# Nanobody substitutions against a DUF5615 family PIN-like protein

Target, a DUF5615 family PIN-like protein from Cytophagales: MKLYLDENLSPRFRTCFDSNRFEVFTFQFMGWQGKKNGELLLLLQQEKFRGLITADQLMYSDEQLRRSGLHFFLVRSASDALPDRLSLMNRLNSFLLEHDEKLRQATASKSIVTDGIVSPDLPAGAHLVWIR

Starting nanobody: QVQLVETGGGLVQAGGSLRLSCAASGNNFSSYWFGWFRQAPGKQRELVAAILNTGSTMYADSVKGRFTISRDNTKGSVYLQMNSLKPEDTAVYYCAADSVSPDAGYKMYWGRGTQVTVSS

The target site combines a hydrophobic patch, formed by Phe25 on a strand and helical Phe29 and Met30, with charged residues, including strand residues Lys2 and Glu23 and helical Arg14. All structures and outcomes here are computed predictions, untested by experiment.

Each trial modifies the best design so far and is compared with it. From here on, residues belong to the binder unless identified as the target's.

## CDR2 and the target's strands

Problem 1. Ser56 in CDR2 grazes target Glu23, and Ser101 in CDR3 grazes target Thr15. What does S56R+S101G do?

Solution. Predicted affinity is higher, and both substitutions are kept. Arg56 forms a salt bridge with target Glu23, while Gly101 makes no lasting contact. The bridge plausibly outweighs repulsion from nearby target Lys2, although the glycine may also contribute.

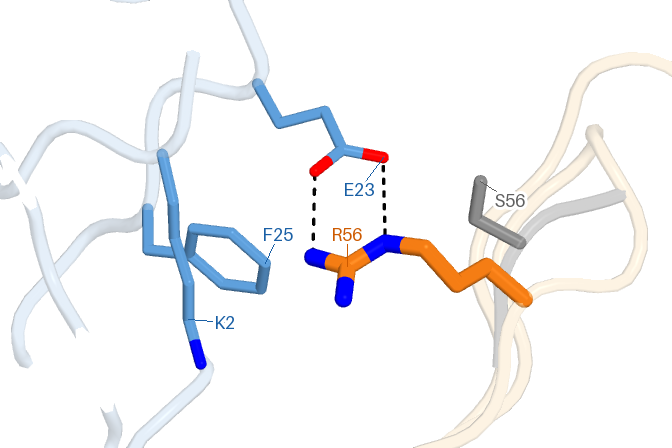
S56R is shown with the old side chain gray, the new one orange and target Lys2, Glu23 and Phe25 blue. Throughout, dashed lines are the polar contacts of just the one model drawn; the discussion ignores those that don't recur across predictions.

Problem 2. Thr54 in CDR2 brushes target Glu23, the salt-bridge partner of Arg56. How does T54L+R56Y fare?

Solution. The result is a large predicted loss, with no reliable binding geometry. Removing the charge pair is a likely cause, but the leucine's effect cannot be separated.

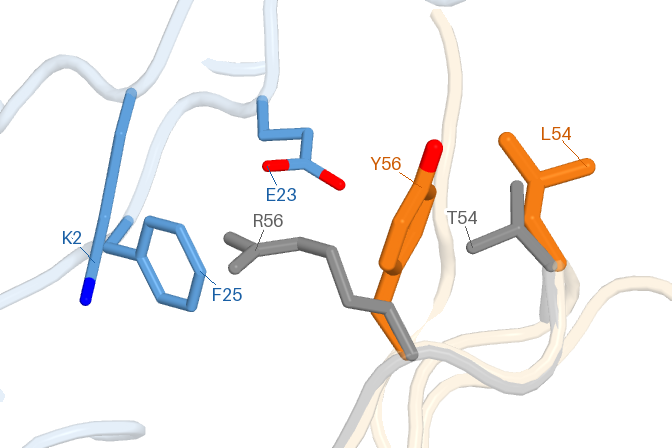
T54L+R56Y is overlaid on the earlier pose beside target Lys2, Glu23 and Phe25.

Problem 3. Leu52 in CDR2 rests against target Glu23 and Phe25. What follows from L52K?

Solution. The variant is predicted to bind far worse and cannot be placed with confidence. Lysine could in principle pair with the glutamate, so the loss suggests that nonpolar packing against the phenylalanine matters more here.

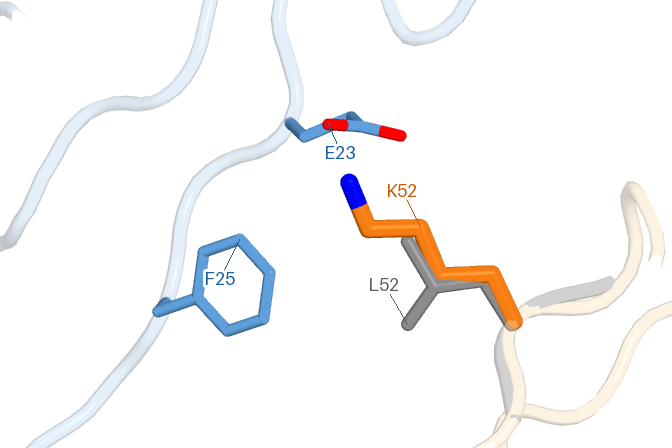
L52K is overlaid on the earlier pose beside target Glu23 and Phe25.

## The CDRs around target Arg14, Glu23 and Phe29

Problem 4. Trp33 in CDR1 lies against target Arg14, Glu23, Val24, Phe25 and Phe29. What is the effect of W33D?

Solution. Predicted binding is sharply reduced, and no dependable arrangement emerges. Aspartate is probably too short to span this surface, and it would bring negative charge near target Glu23.

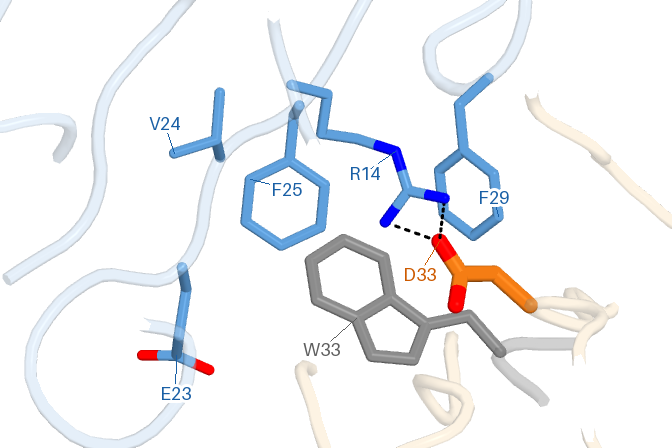
W33D appears with target Arg14, Glu23, Val24, Phe25 and Phe29.

Problem 5. Phe34 in CDR1 has marginal contact with target Phe29, as does Val100 in CDR3 with target Arg14. What happens with F34E+V100H?

Solution. The pair is predicted to destabilize the complex greatly, leaving its geometry uncertain. The old contacts explain little. Position 34 usually faces into the nanobody fold, where a charge could be disruptive, but His100 may share responsibility.

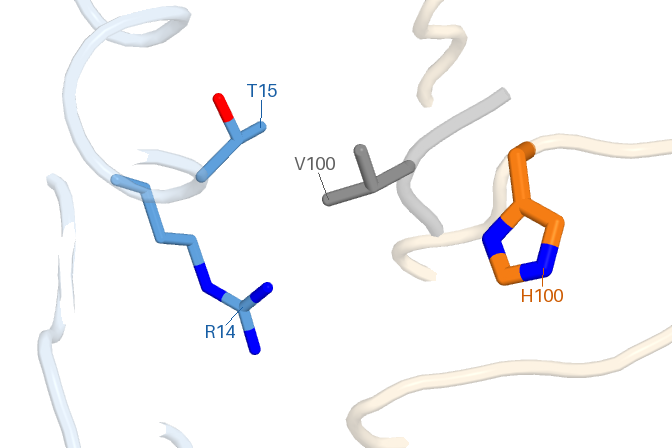
V100H is overlaid on the earlier pose near target Arg14 and Thr15.

Problem 6. Phe34 skims target Phe29, and Arg56 pairs with target Glu23. How does F34V+R56S compare?

Solution. Predicted affinity is lower. Val34 retains the light contact, whereas Ser56 only brushes the glutamate. This supports a useful role for the salt bridge, though the smaller residue at 34 could also carry a cost.

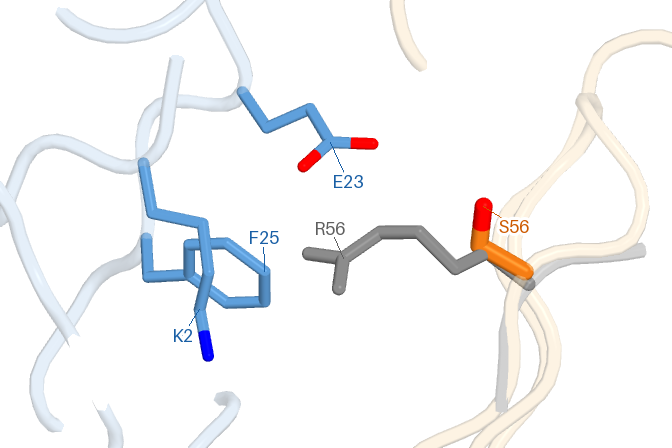
R56S appears with target Lys2, Glu23 and Phe25.

Problem 7. In CDR3, Asp98 forms a salt bridge with target Arg14 and contacts target Phe29. Tyr106 lies against target Pro11, Arg12, Arg14 and Thr26, hydrogen bonding to the threonine. What does D98W+Y106Q do?

Solution. A large predicted loss follows, without a trustworthy pose. Giving up a charge pair and a broad aromatic contact together probably undermines this part of CDR3.

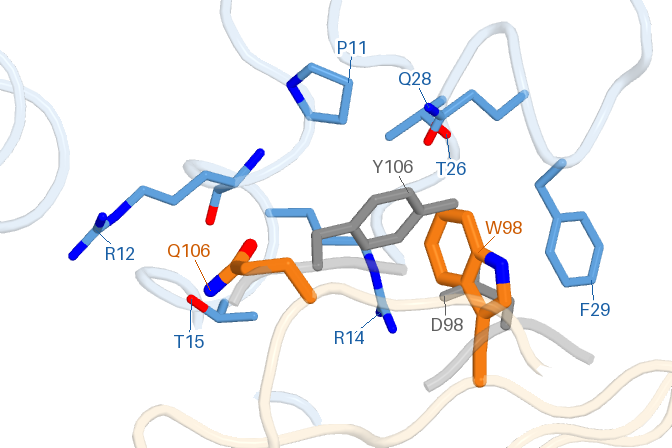
D98W+Y106Q is shown amid target residues including Arg12, Arg14, Thr26 and Phe29.

Problem 8. Gly35 in CDR1 just reaches target Phe29, while Tyr59 in CDR2 has no persistent target contact. What comes of G35L+Y59I?

Solution. Predicted affinity is much lower, and the binder's placement is unresolved. Leucine may crowd a space that glycine leaves open, although an indirect effect of Ile59 is also possible.

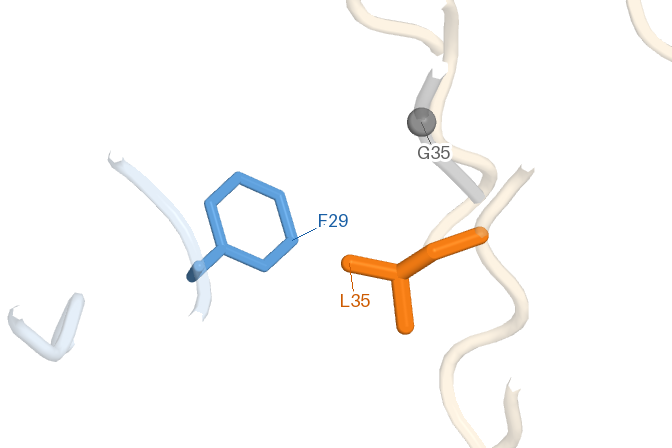
G35L appears beside target Phe29.

Problem 9. Trp33 contacts target Arg14, Phe29 and the strand from Glu23 to Phe25, while Thr54 grazes that glutamate. How does W33F+T54N fare?

Solution. This design is predicted to bind much worse, with no well-defined pose. Phenylalanine remains aromatic but lacks tryptophan's reach and hydrogen-bond donor. Either could matter, as could the change at 54.

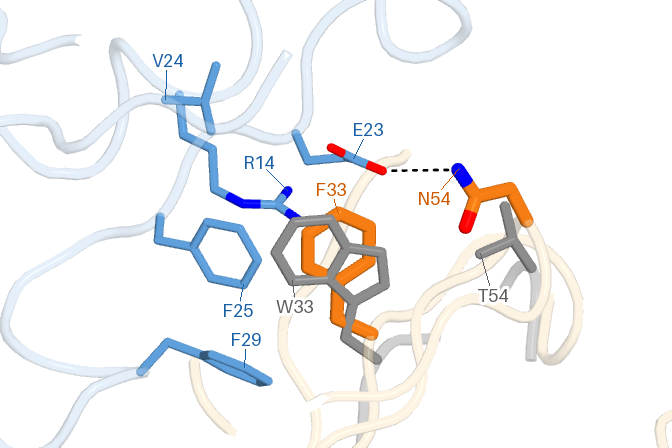
W33F+T54N appears with target Arg14, Glu23, Val24, Phe25 and Phe29.

Problem 10. Asp98 pairs with target Arg14 and touches target Phe29, while Val100 skims the same arginine. What does D98Y+V100I do?

Solution. Predicted binding is reduced. Tyr98 packs against target Arg14, Thr26 and Phe29 and hydrogen bonds to target Thr26 and Gln28. Ile100 grazes target Arg14 and Ser19, and the Gly105 backbone gains a hydrogen bond to that arginine.

However, the salt bridge disappears, Trp33 and Tyr106 stop packing against target Arg14, and Tyr106 loses its bond to target Thr26. The new contacts apparently fail to repay those displaced.

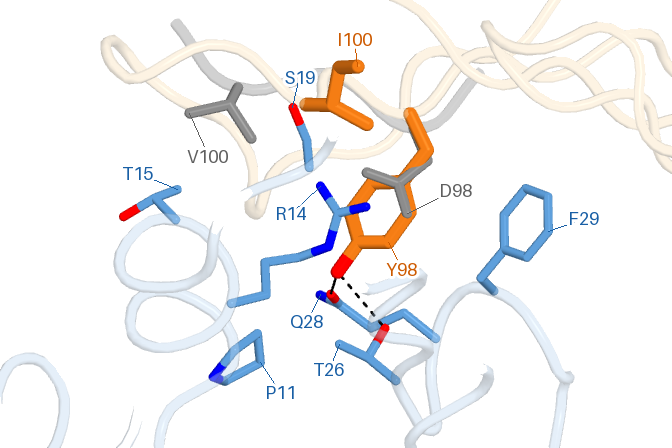
D98Y+V100I is shown amid target residues including Arg14, Ser19, Thr26, Gln28 and Phe29.

Problem 11. Phe34 lightly touches target Phe29, and Leu52 sits against target Glu23 and Phe25. What follows from F34R+L52N?

Solution. The predicted loss is large, and no convincing complex emerges. Asparagine, like lysine earlier, may spoil the nonpolar packing at 52, while Arg34 may disturb the fold.

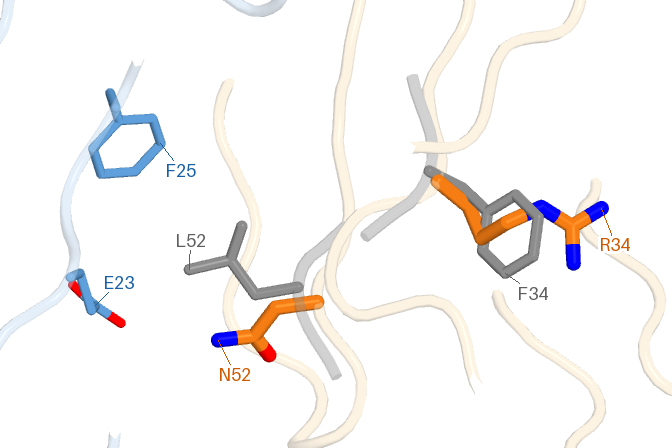
F34R+L52N is overlaid on the earlier pose with target Glu23 and Phe25.

Problem 12. Trp33 still covers target Arg14, Glu23, Val24, Phe25 and Phe29. What is the effect of W33R?

Solution. The substitution is predicted to stabilize the complex and joins S56R+S101G in the best design so far. Arg33 hydrogen bonds to the backbone of target Val24 and packs against target Phe29 and Arg14, despite the latter's like charge. Leu52 gains contact with target Phe29 as framework Phe37 loses it, and Tyr106 no longer packs against target Arg14.

Arginine's long stem and donor-rich tip probably let it pack while reaching a backbone carbonyl, a combination neither aspartate nor phenylalanine offers.

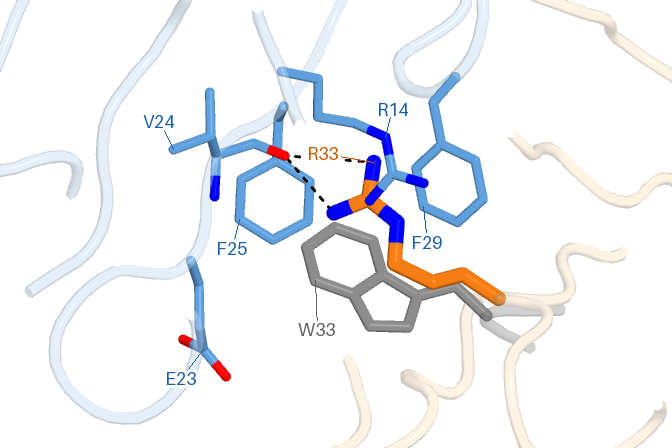
W33R appears with target Arg14, Glu23, Val24, Phe25 and Phe29.

Problem 13. With Arg33 in place, Phe34 grazes target Phe29, while Asp98 contacts that ring and pairs with target Arg14. How does F34L+D98Y compare?

Solution. Predicted affinity is far lower, with no reliable placement. Losing the salt bridge fits the other replacements of Asp98. Why the drop exceeds that of D98Y+V100I is unclear, since both the accompanying substitution and residue 33 differ.

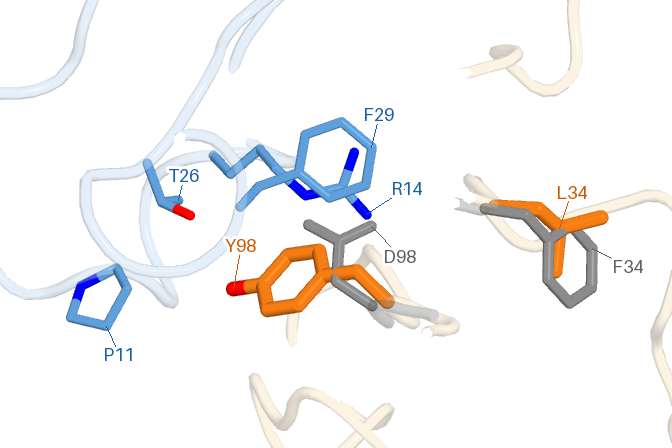
F34L+D98Y is overlaid on the earlier pose with target Pro11, Arg14, Thr26 and Phe29.

Problem 14. Gly35 makes only glancing contact with target Phe29. What happens with G35K?

Solution. Predicted binding is greatly reduced, and the geometry is uncertain. This lone substitution, together with the earlier leucine variant, suggests that position 35 has little room for a large side chain.

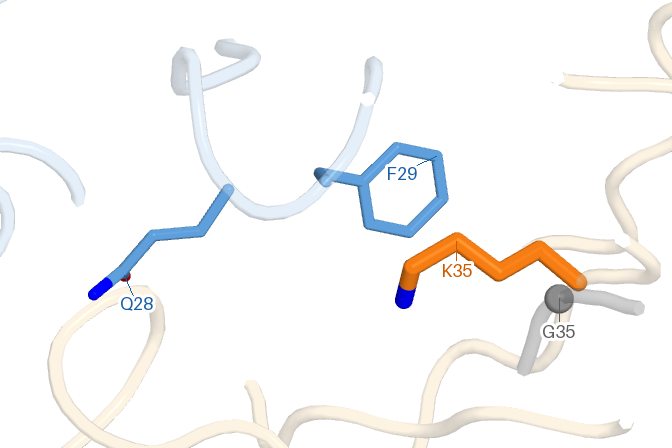
G35K appears beside target Gln28 and Phe29.

## The middle of CDR3

Problem 15. Neither Gly101 nor Ala104 contacts the target consistently. What does G101A+A104I do?

Solution. The pair gives a predicted gain and is kept. Ala101 only brushes target Thr15, and Ile104 makes no lasting contact. Elsewhere, Asp98 gains packing and Ser99 a backbone hydrogen bond with target Arg14, while Val100 shifts from target Thr15 to target Ser19. Packing is lost between Arg33 and target Arg14, and between Tyr106 and target Pro11.

The benefit therefore seems indirect, perhaps from a reshaped or less flexible loop, and cannot be assigned to either substitution alone.

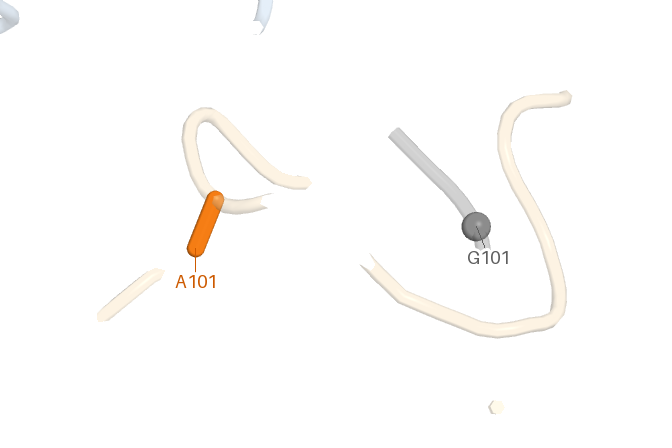
G101A is shown with the old binder laid onto the new pose and no target residue near enough to draw.

## The whole interface

The best design overall: QVQLVETGGGLVQAGGSLRLSCAASGNNFSSYRFGWFRQAPGKQRELVAAILNTGRTMYADSVKGRFTISRDNTKGSVYLQMNSLKPEDTAVYYCAADSVAPDIGYKMYWGRGTQVTVSS

It carries W33R+S56R+S101A+A104I and is predicted to bind far better than the starting nanobody, with a confidently modelled interface.

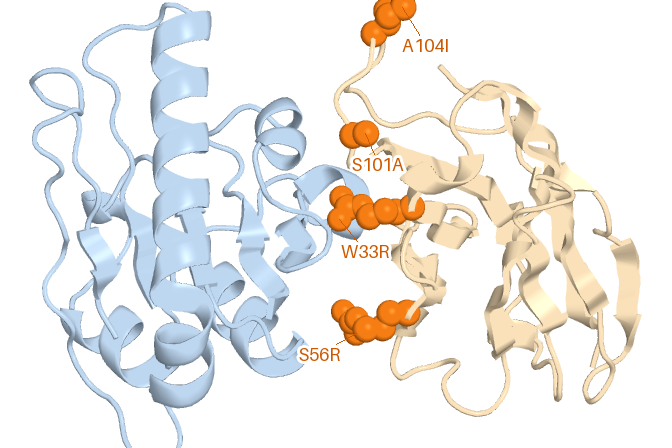
The final complex shows the target in pale blue, the binder in pale orange and side chains that differ from the start as orange spheres.

The predictions favor nonpolar cover over target Phe25, Phe29 and Met30, supplied by Phe37, Leu47, Ala50, Leu52, Met58 and Met108, although only position 52 is varied here. Around that patch, they favor an acid at 98 for target Arg14, arginine at 56 for target Glu23, and a long hydrogen-bond donor at 33 for the backbone of target Val24. In CDR3, they support retaining Tyr106 and pairing Ala101 with Ile104, probably for loop shape.

They disfavor aspartate at 33, bulk at 35, polar or charged side chains at 52, and aromatics in place of Asp98. Keeping Phe34 also looks prudent, although it is only ever replaced alongside another substitution.